The target is a 4Fe-4S ferredoxin-type domain-containing protein from unclassified Anaerolineae: MVVLKGMSAMIQNSKTQIQAVPWVNVALCQACDKCLARSICRSKALVQLDREEPPFVDGSRCYGCDLCIPACPFGAIGLNQ

The starting binder is an antibody Fv: VH: EVQLVESGGGLVQPGGSLRLSCAASEFTYYNPVMSWVRQAPGKGLEWVSVIFSGDYTNYADSVKGRFTISRDNSKNTLYLQMNSLRAEDTGVYYCARIETIDKYYWGQGTLVTVSS VL: DIQMTQSPSSLSASVGDRVTITCQASQDIYGLFNWYQQKPGKAPKLLIFDTDSLQTGVPSRFSASGSGTDFTFTISSLQPEDIATYYCHQFDGYVLTFGQGTRLEIK

Backbone model:
Amino acid sequence: MVVLKGMSAMIQNSKTQIQAVPWVNVALCQACDKCLARSICRSKALVQLDREEPPFVDGSRCYGCDLCIPACPFGAIGLNQ
Amino acid sequence: EVQLVESGGGLVQPGGSLRLSCAASEFTYYNPVMSWVRQAPGKGLEWVSVIFSGDYTNYADSVKGRFTISRDNSKNTLYLQMNSLRAEDTGVYYCARIETIDKYYWGQGTLVTVSS
Amino acid sequence: DIQMTQSPSSLSASVGDRVTITCQASQDIYGLFNWYQQKPGKAPKLLIFDTDSLQTGVPSRFSASGSGTDFTFTISSLQPEDIATYYCHQFDGYVLTFGQGTRLEIK
């Protein structure tokens, strides 16, 4: 009984943290050839599959440090939208 | 190609203030990473400050609380307000602009001399 | 702040020599790691970005490698025009830091 109580609290905390990952607004992204924001991503969660396409955030790699957000000169990376 | 021109350097007494400017040659409708880097005579390069998109800023410990980086997009100009100047702040101050991991632009520097 | 220590602080070498400069960071570097060349009276020039990528127009005799805290810069065959001071540089976590520099001279 006590163990199940502790697990439930941990699950609720995990949900909150998982929802706070950045995303790329493709309308603002310029698909830079050597993207600064992607290159400073410590976990390599900002993935570009093809040259000339906007990158996307792989949520399984991202741990929410947000270093990429201010690095994009076009404001294309954010938490809302 | 973007050219950067620093100005506002000069001779100032310890405890004084200066404001450095860095004008870009081309209009930009976006906010690249901009930085100030200094070099004391005969010494190495020292990072001073950085400003990011959304006006996020950071400073080297040696200048924190005394220097303020800012920019005015309407004038296409980066600023460094330097207060409480010390002799060890003497050097050439470069502005740098980082657009991508391989597009770095540098000015030619402006000399600041802090001397009694 | 991350401290970066270059070795050696200065060196002299002959034309044609292999030159190696190392840079050691006080903490692991997860962001960008770059190498700059600076000639007297000039602004720094980016030679190598993102650990080992050559900037456009930089001769192939320049190379670099590294990870974590240990980074290496090499000139495979020193040329007279390579006389300069060389700096390692990192850009990680909203911090930019230079090594103290390595002054390179021709014997």
């Amino acid at each position: 009984m006590v163990v199940l109580k502790g697990m439930s609290a941990m699950i609720q905390n995990s949900k909150t943290q998982i929802q706070a990952v950045p995303w790329v607004n493709v309308a603002l992204c310029q698909a830079c050839d050597k993207c600064l924001a992607r290159s400073i991503c410590r976990s390599k969660a900002l993935v570009q599959l093809d040259r000339e396409e906007p990158p996307f955030v792989d949520g399984s790699r991202c741990y929410g440090c947000d270093l990429c957000i201010p690095a994009c000169p076009f404001g294309a990376i954010g938490l809302n939208q | 190609e973007v050219q950067l021109v620093e100005s506002g350097g000069g001779l100032v007494q310890p405890g004084g203030s200066l404001r450095l400017s860095c004008a870009a040659s081309e209009f930009t409708y976006y906010n690249p990473v901009m930085s100030w880097v200094r070099q004391a005579p005969g010494k190495g390069l020292e990072w001073v400050s950085v400003i990011f998109s959304g006006d996020y800023t950071n400073y080297a410990d040696s200048v924190k609380g005394r220097f303020t980086i800012s920019r005015d997009n309407s004038k296409n100009t980066l600023y460094l307000q330097m207060n409480s100047l010390r002799a060890e702040d003497t050097g050439v101050y470069y502005c740098a602009r980082i657009e991508t991991i391989d597009k770095y632009y540098w000015g030619q520097g402006t000399l600041v001399t802090v001397s009694s | 702040d991350i401290q970066m220590t270059q070795s050696p602080s200065s060196l002299s070498a002959s034309v044609g020599d292999r030159v190696t400069i190392t840079c050691q960071a006080s903490q692991d570097i997860y962001g960008l790691f770059n190498w700059y060349q600076q000639k007297p009276g000039k602004a720094p020039k980016l030679l190598i970005f993102d650990t080992d990528s050559l900037q456009t127009g930089v001769p192939s005799r320049f190379s670099a490698s590294g990870s974590g805290t240990d980074f290496t810069f090499t000139i495979s065959s020193l040329q007279p025009e390579d006389i300069a001071t060389y700096y390692c540089h990192q850009f990680d976590g909203y911090v930019l830091t230079f090594g103290q520099g390595t002054r390179l001279e021709i014997k």

The site includes loop residues Cys32 to Cys35, helical Leu36, Ser39 and Ile40, nearby Arg42, and a largely nonpolar stretch from Pro70 to Gly75. Binder residues are marked VH or VL and numbered sequentially along each chain; unmarked residues are the target's. All structures and effects on binding are computed, not measured in a laboratory. Each candidate is made from the best design so far, called the template, and compared with it.

## Candidate 1

This candidate has arginine in place of both VH Tyr56 and VH Ile101, glycine in place of VH Asp102, and phenylalanine in place of VL Tyr94. Both tyrosines touch Pro70, while the other two residues touch Lys34. Is predicted binding up, down or flat?

Far down, with no reliable pose. Arginine near Lys34 may bring charge repulsion, but no edit is isolated.

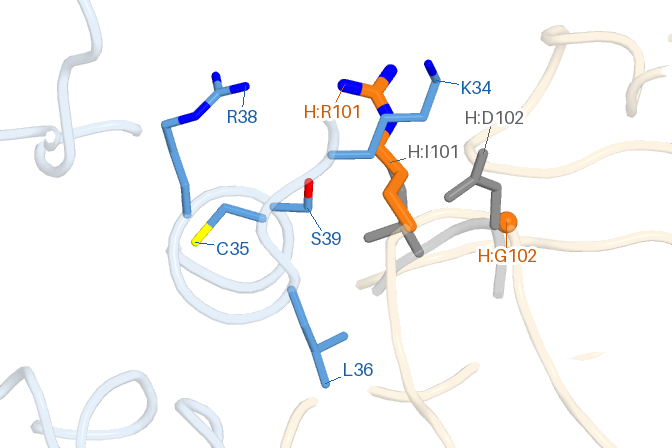
Arginine and glycine (orange) in place of VH Ile101 and VH Asp102 (gray), overlaid on the template's pose near target Lys34 and Leu36 (blue). Here and below, any dashes link polar atoms that lie close in one sampled model; a bond that most other predictions lack is treated as absent in the text.

## Candidate 2

VH Ser53 rests on Pro70 and hydrogen-bonds to the backbones of Pro70 and Cys72. How does predicted affinity change with tyrosine in its place?

It rises, and this becomes the template. Tyrosine gives up the Cys72 bond but keeps both Pro70 interactions and reaches Pro73, Phe74 and Gly75. Its broad ring probably buries more of this nonpolar patch.

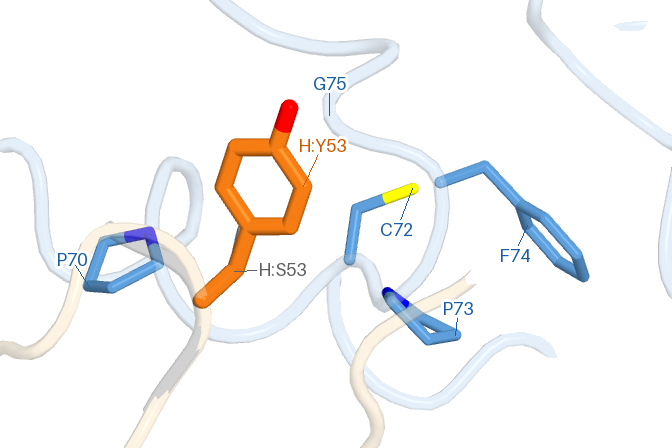
Tyrosine in place of VH Ser53, beside Pro70 and Phe74.

## Candidate 3

VH Ile101 touches Lys34 and Leu36 and shares a backbone hydrogen bond with Lys34. With leucine in its place, is the candidate predicted to bind more tightly?

No, less tightly. Leucine keeps those contacts and adds Ser39, while VH Asp102 gains a salt bridge to Lys34. The contacts do not explain the decline.

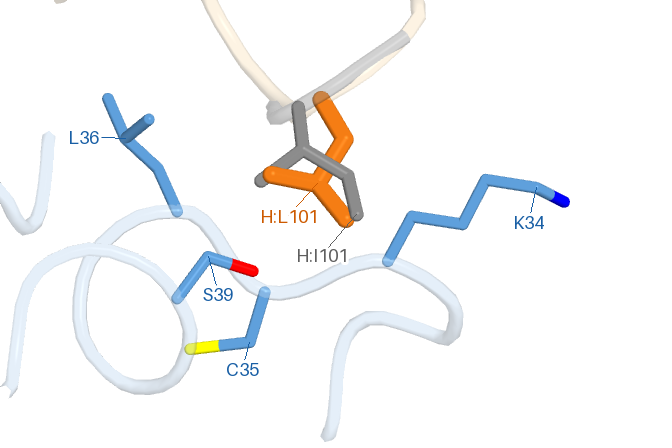
Leucine in place of VH Ile101, beside Lys34, Leu36 and Ser39.

## Candidate 4

Take methionine in place of VH Phe52 and valine in place of VH Tyr56, replacing rings that lie against Pro70. Would you expect a looser hold?

No, the modelled hold tightens, and both edits join the template. Both new residues touch Pro70, and VH Tyr29 reaches Phe74, although VH Tyr53 leaves Pro73 and VL Asp92 loses its Arg42 salt bridge. Less bulky nonpolar groups may fit better around the proline.

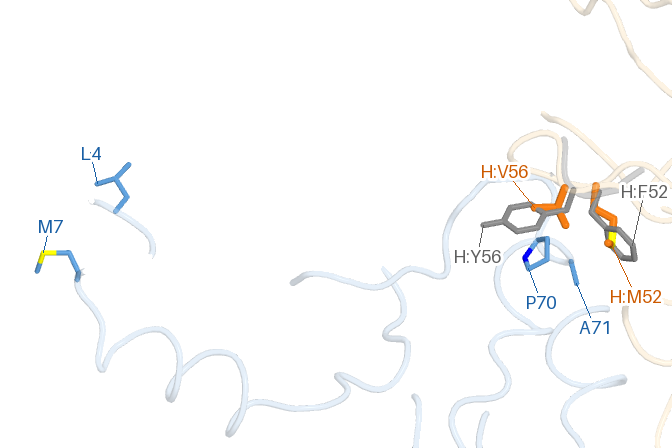
Methionine and valine in place of VH Phe52 and VH Tyr56, near Pro70 and Ala71.

## Candidate 5

Here tryptophan stands in place of VH Tyr53, leucine in place of both VH Thr100 and VL Phe91, and proline in place of VL Leu32. The old residues respectively cover the Pro70 patch, touch Lys34, touch Leu36, and graze Leu36 and Ser39. Does predicted binding go up, go down or stay flat?

Sharply down, leaving no dependable pose. Proline might distort its loop, though any of the edits could contribute.

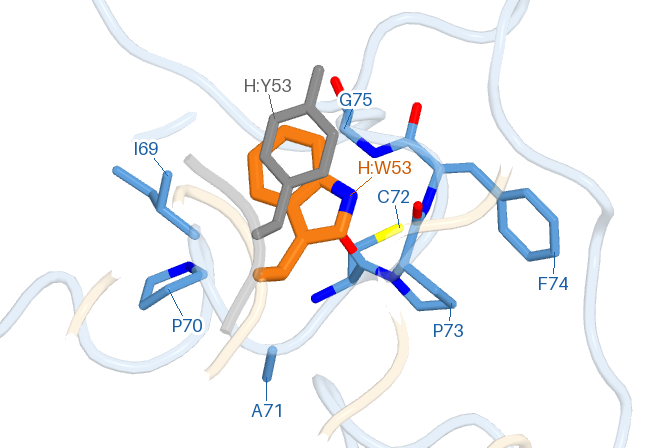
Tryptophan in place of VH Tyr53, overlaid on the template's pose near Pro70 and Phe74.

## Candidate 6

Phenylalanine goes in place of VH Tyr29, which touches Phe74, and tyrosine in place of VH Asn31, whose backbone bonds to Pro73. Against Pro70, serine returns in place of VH Tyr53 and tyrosine in place of VH Val56. What happens to predicted affinity?

It falls. The Pro73 bond survives, but neither VH Phe29 nor VH Ser53 holds Phe74, so uncovering that ring is a plausible cause.

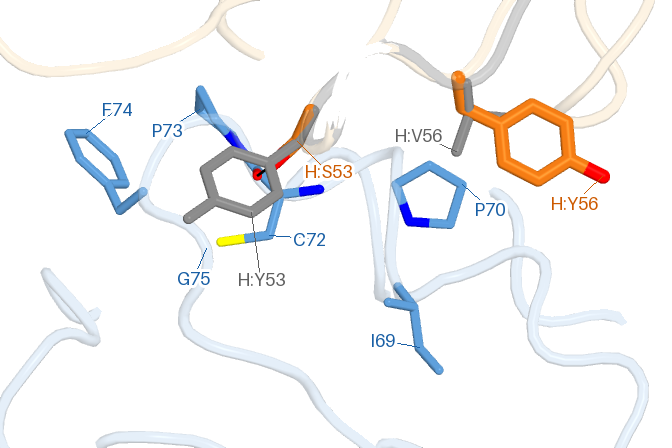
Serine and tyrosine in place of VH Tyr53 and VH Val56, near Pro70 and Phe74.

## Candidate 7

Around Pro70, arginine goes in place of VH Met52 and methionine in place of VH Tyr53. With them come phenylalanine in place of VH Asn31, bonded to Pro73, and methionine in place of VL Phe91, against Leu36. Is predicted binding tighter than the template's?

No, far weaker, and the pose is uncertain. Burying arginine's charge beside Pro70 may be part of the cost.

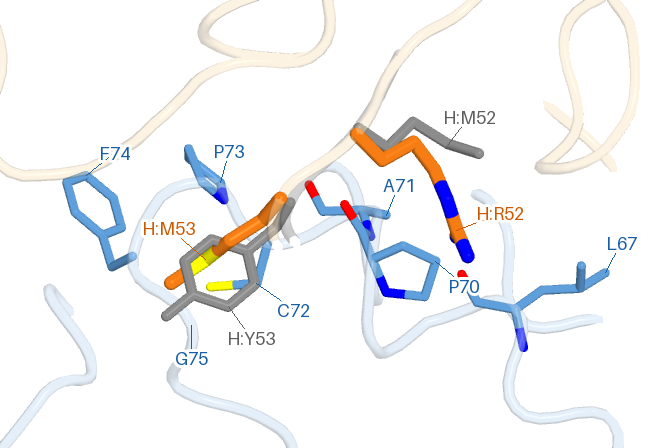
Arginine and methionine in place of VH Met52 and VH Tyr53, overlaid on the template's pose near Pro70.

## Candidate 8

VH Tyr53 spans Pro70, Phe74 and Gly75. Would leucine in its place loosen the hold?

Yes, the predicted hold loosens. Leucine retains only the Pro70 interactions, and VH Tyr29 also loses Phe74. Being nonpolar seems insufficient here without tyrosine's reach.

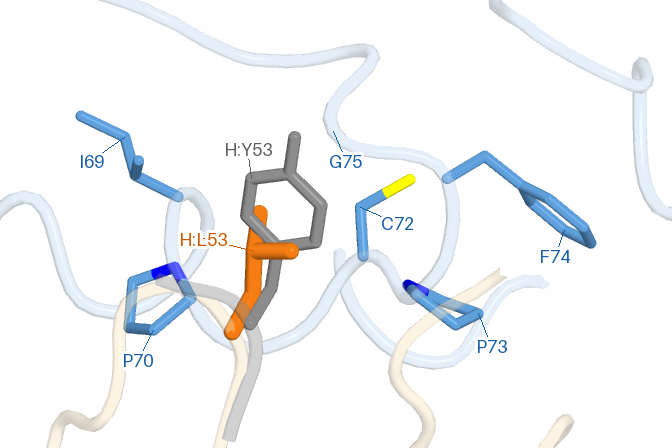
Leucine in place of VH Tyr53, with Pro70, Phe74 and Gly75.

## Candidate 9

Tryptophan in place of VH Met52 and threonine in place of VH Tyr53 alter contacts with Pro70. Asparagine also goes in place of VH Ile101, which touches Lys34 and Leu36, and aspartate in place of VL Gly93, which grazes Ile40 and Leu67. Up, down or flat?

Predicted binding is far down, and no pose is trustworthy. Crowding and polar groups beside nonpolar surface are both possible causes.

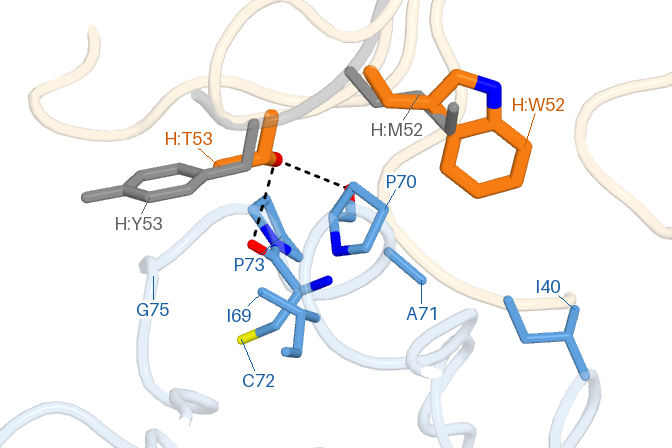
Tryptophan and threonine in place of VH Met52 and VH Tyr53, near Pro70 and Ala71.

## Candidate 10

Histidine in place of VH Tyr30 and aspartate in place of VH Tyr53 change residues touching Phe74. They come with threonine in place of VH Val33, brushing Leu36, and valine in place of VH Thr100, against Lys34. How does predicted affinity respond?

It falls. Histidine and threonine preserve their contacts and valine adds Cys32, but aspartate misses Phe74 and Gly75. That echoes candidate 8 and may explain the loss.

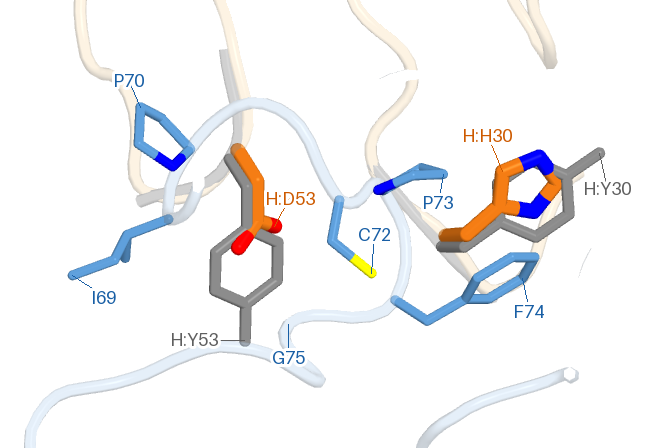
Histidine and aspartate in place of VH Tyr30 and VH Tyr53, near Pro73 and Phe74.

## Candidate 11

VH Asn31 hydrogen-bonds to Pro73. Does alanine in its place make the candidate bind more tightly?

No, it is predicted to bind about as tightly, so the template stays. VH Tyr29 loses Phe74, but the Pro73 bond persists. It joins two backbones, which probably makes the side chain dispensable.

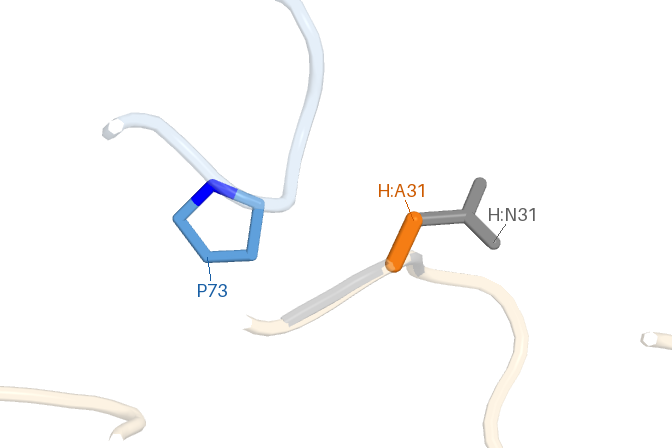
Alanine in place of VH Asn31, beside Pro73.

## Candidate 12

Alanine in place of VH Asn31 now comes with glutamine in place of each of VH Ile101, VH Asp102 and VL Leu96. The asparagine bonds to Pro73, the isoleucine and aspartate touch Lys34, and the leucine has no stable contact. Would you expect the hold to loosen?

No, the computed hold tightens, and all four edits enter the template. VH Gln101 touches Cys32 and hydrogen-bonds to the backbones of Asp33 and Lys34. VH Gln102 lies against Lys34 and Leu36, bonding to the Lys34 backbone and Ser39. VL Gln96 makes no lasting contact.

Nearby, VH Thr100 switches to Phe74, VL Phe91 switches to Ile40, and VL Asp50 bonds to Ser39. Glutamine's flexible arm and amide tip plausibly suit the target's exposed backbone, though these edits are not separated here.

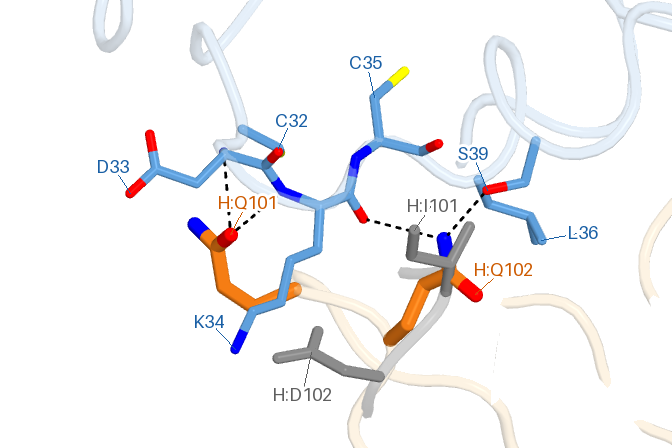
Glutamines in place of VH Ile101 and VH Asp102, beside Asp33, Lys34 and Ser39.

## Candidate 13

Asparagine goes in place of both VL Asp50, which bonds to Ser39, and VL Ser53, which lacks a consistent contact. Is predicted binding up, down or flat?

Steeply down, without a reliable pose. Aspartate may be the better hydrogen-bond acceptor for Ser39, but the other edit could also matter.

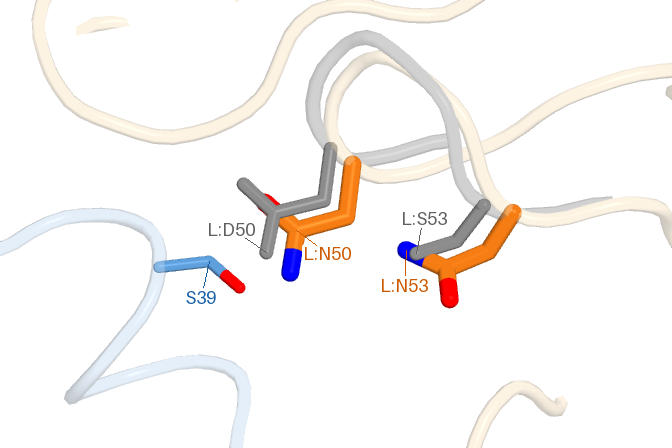
Asparagines in place of VL Asp50 and VL Ser53, overlaid on the template's pose near Ser39.

## Candidate 14

Consider isoleucine in place of VH Val33, which touches Leu36, and tyrosine in place of VH Asn58, which has no regular target partner. What does predicted affinity do?

It holds about steady, and neither edit is kept. Isoleucine still meets Leu36 and tyrosine finds no partner, so the pair apparently adds little.

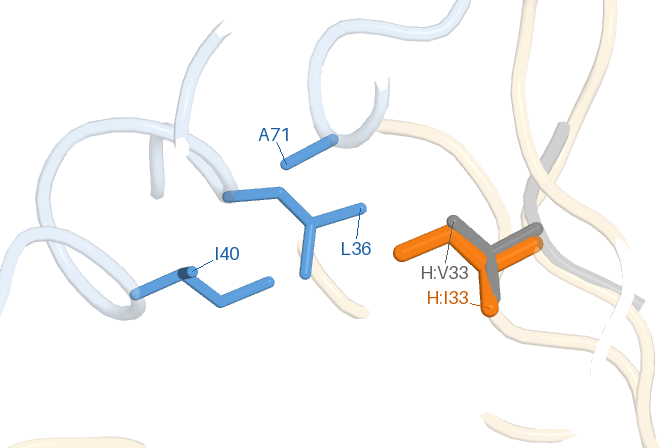
Isoleucine in place of VH Val33, near Leu36, Ile40 and Ala71.

## Candidate 15

Asparagine returns in place of VH Ala31, bonded to Pro73, and isoleucine in place of VH Gln101, bonded to Asp33 and Lys34. Is this candidate predicted to bind more tightly?

No, far less tightly. The pose shifts, and although isoleucine makes a backbone bond to Lys34, VH Gln102 loses its own bond there and its Leu36 contact. Since the exchange at VH position 31 is neutral in candidate 11, losing VH Gln101 is the likely cause.

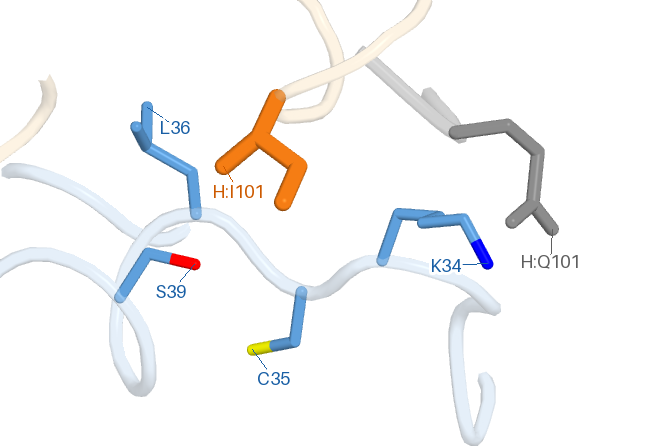
Isoleucine in place of VH Gln101, near Lys34, Leu36 and Ser39.

## Candidate 16

Isoleucine in place of VH Val33, which rests on Leu36, now comes alone. Would it loosen the hold?

No, the predicted hold is essentially unchanged, and the template stays. Isoleucine only brushes Leu36 and Ala71, while VL Leu32 gains Ser39 and Ile40, perhaps compensating.

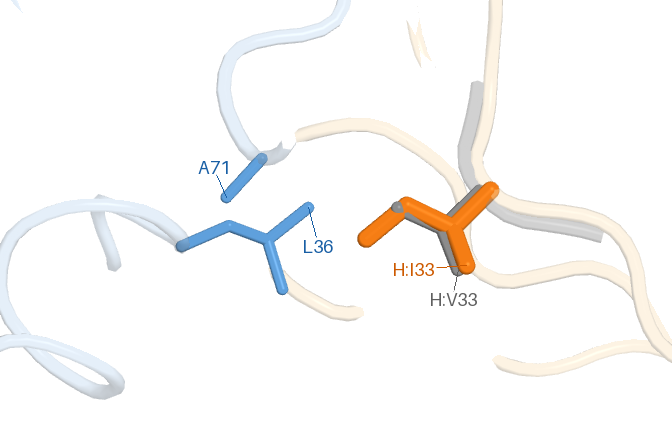
Isoleucine in place of VH Val33, beside Leu36 and Ala71.

## Candidate 17

VL Tyr30 lies against Arg42. With valine in its place, is predicted binding up, down or flat?

Far down, and this edit alone leaves the pose uncertain. An aromatic face can stack against arginine's flat, charged tip, an interaction that short valine probably cannot replace.

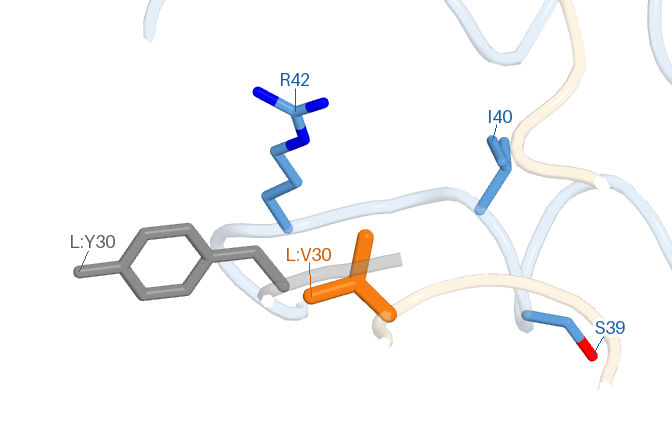
Valine in place of VL Tyr30, overlaid on the template's pose near Arg42.

## What the predictions favor

Candidate 12 is the best overall, predicted to bind far better than the start: VH: EVQLVESGGGLVQPGGSLRLSCAASEFTYYAPVMSWVRQAPGKGLEWVSVIMYGDVTNYADSVKGRFTISRDNSKNTLYLQMNSLRAEDTGVYYCARIETQQKYYWGQGTLVTVSS VL: DIQMTQSPSSLSASVGDRVTITCQASQDIYGLFNWYQQKPGKAPKLLIFDTDSLQTGVPSRFSASGSGTDFTFTISSLQPEDIATYYCHQFDGYVQTFGQGTRLEIK

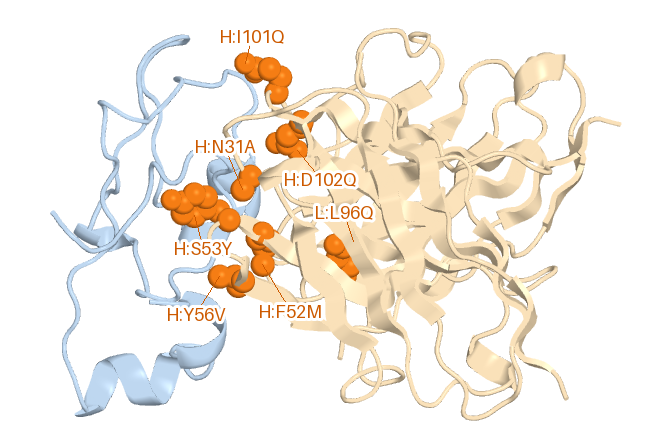
The final complex, with the target pale blue, the binder pale orange and changed side chains as orange spheres.

The predictions favor broad coverage of the stretch from Pro70 to Gly75, with tyrosine at VH 53 and the less bulky pair VH Met52 and VH Val56 against Pro70. Around Asp33, Lys34 and Ser39, they favor hydrogen-bonding side chains: most clearly VH Gln101, accompanied by VH Gln102 and VL Asp50. At Arg42, they favor keeping the ring of VL Tyr30.

VH 31 accepts alanine or asparagine, and VH 33 valine or isoleucine. The predictions argue against shrinking VH Tyr53 or VL Tyr30 and, less certainly because those edits come in groups, against arginine facing Pro70 or Lys34.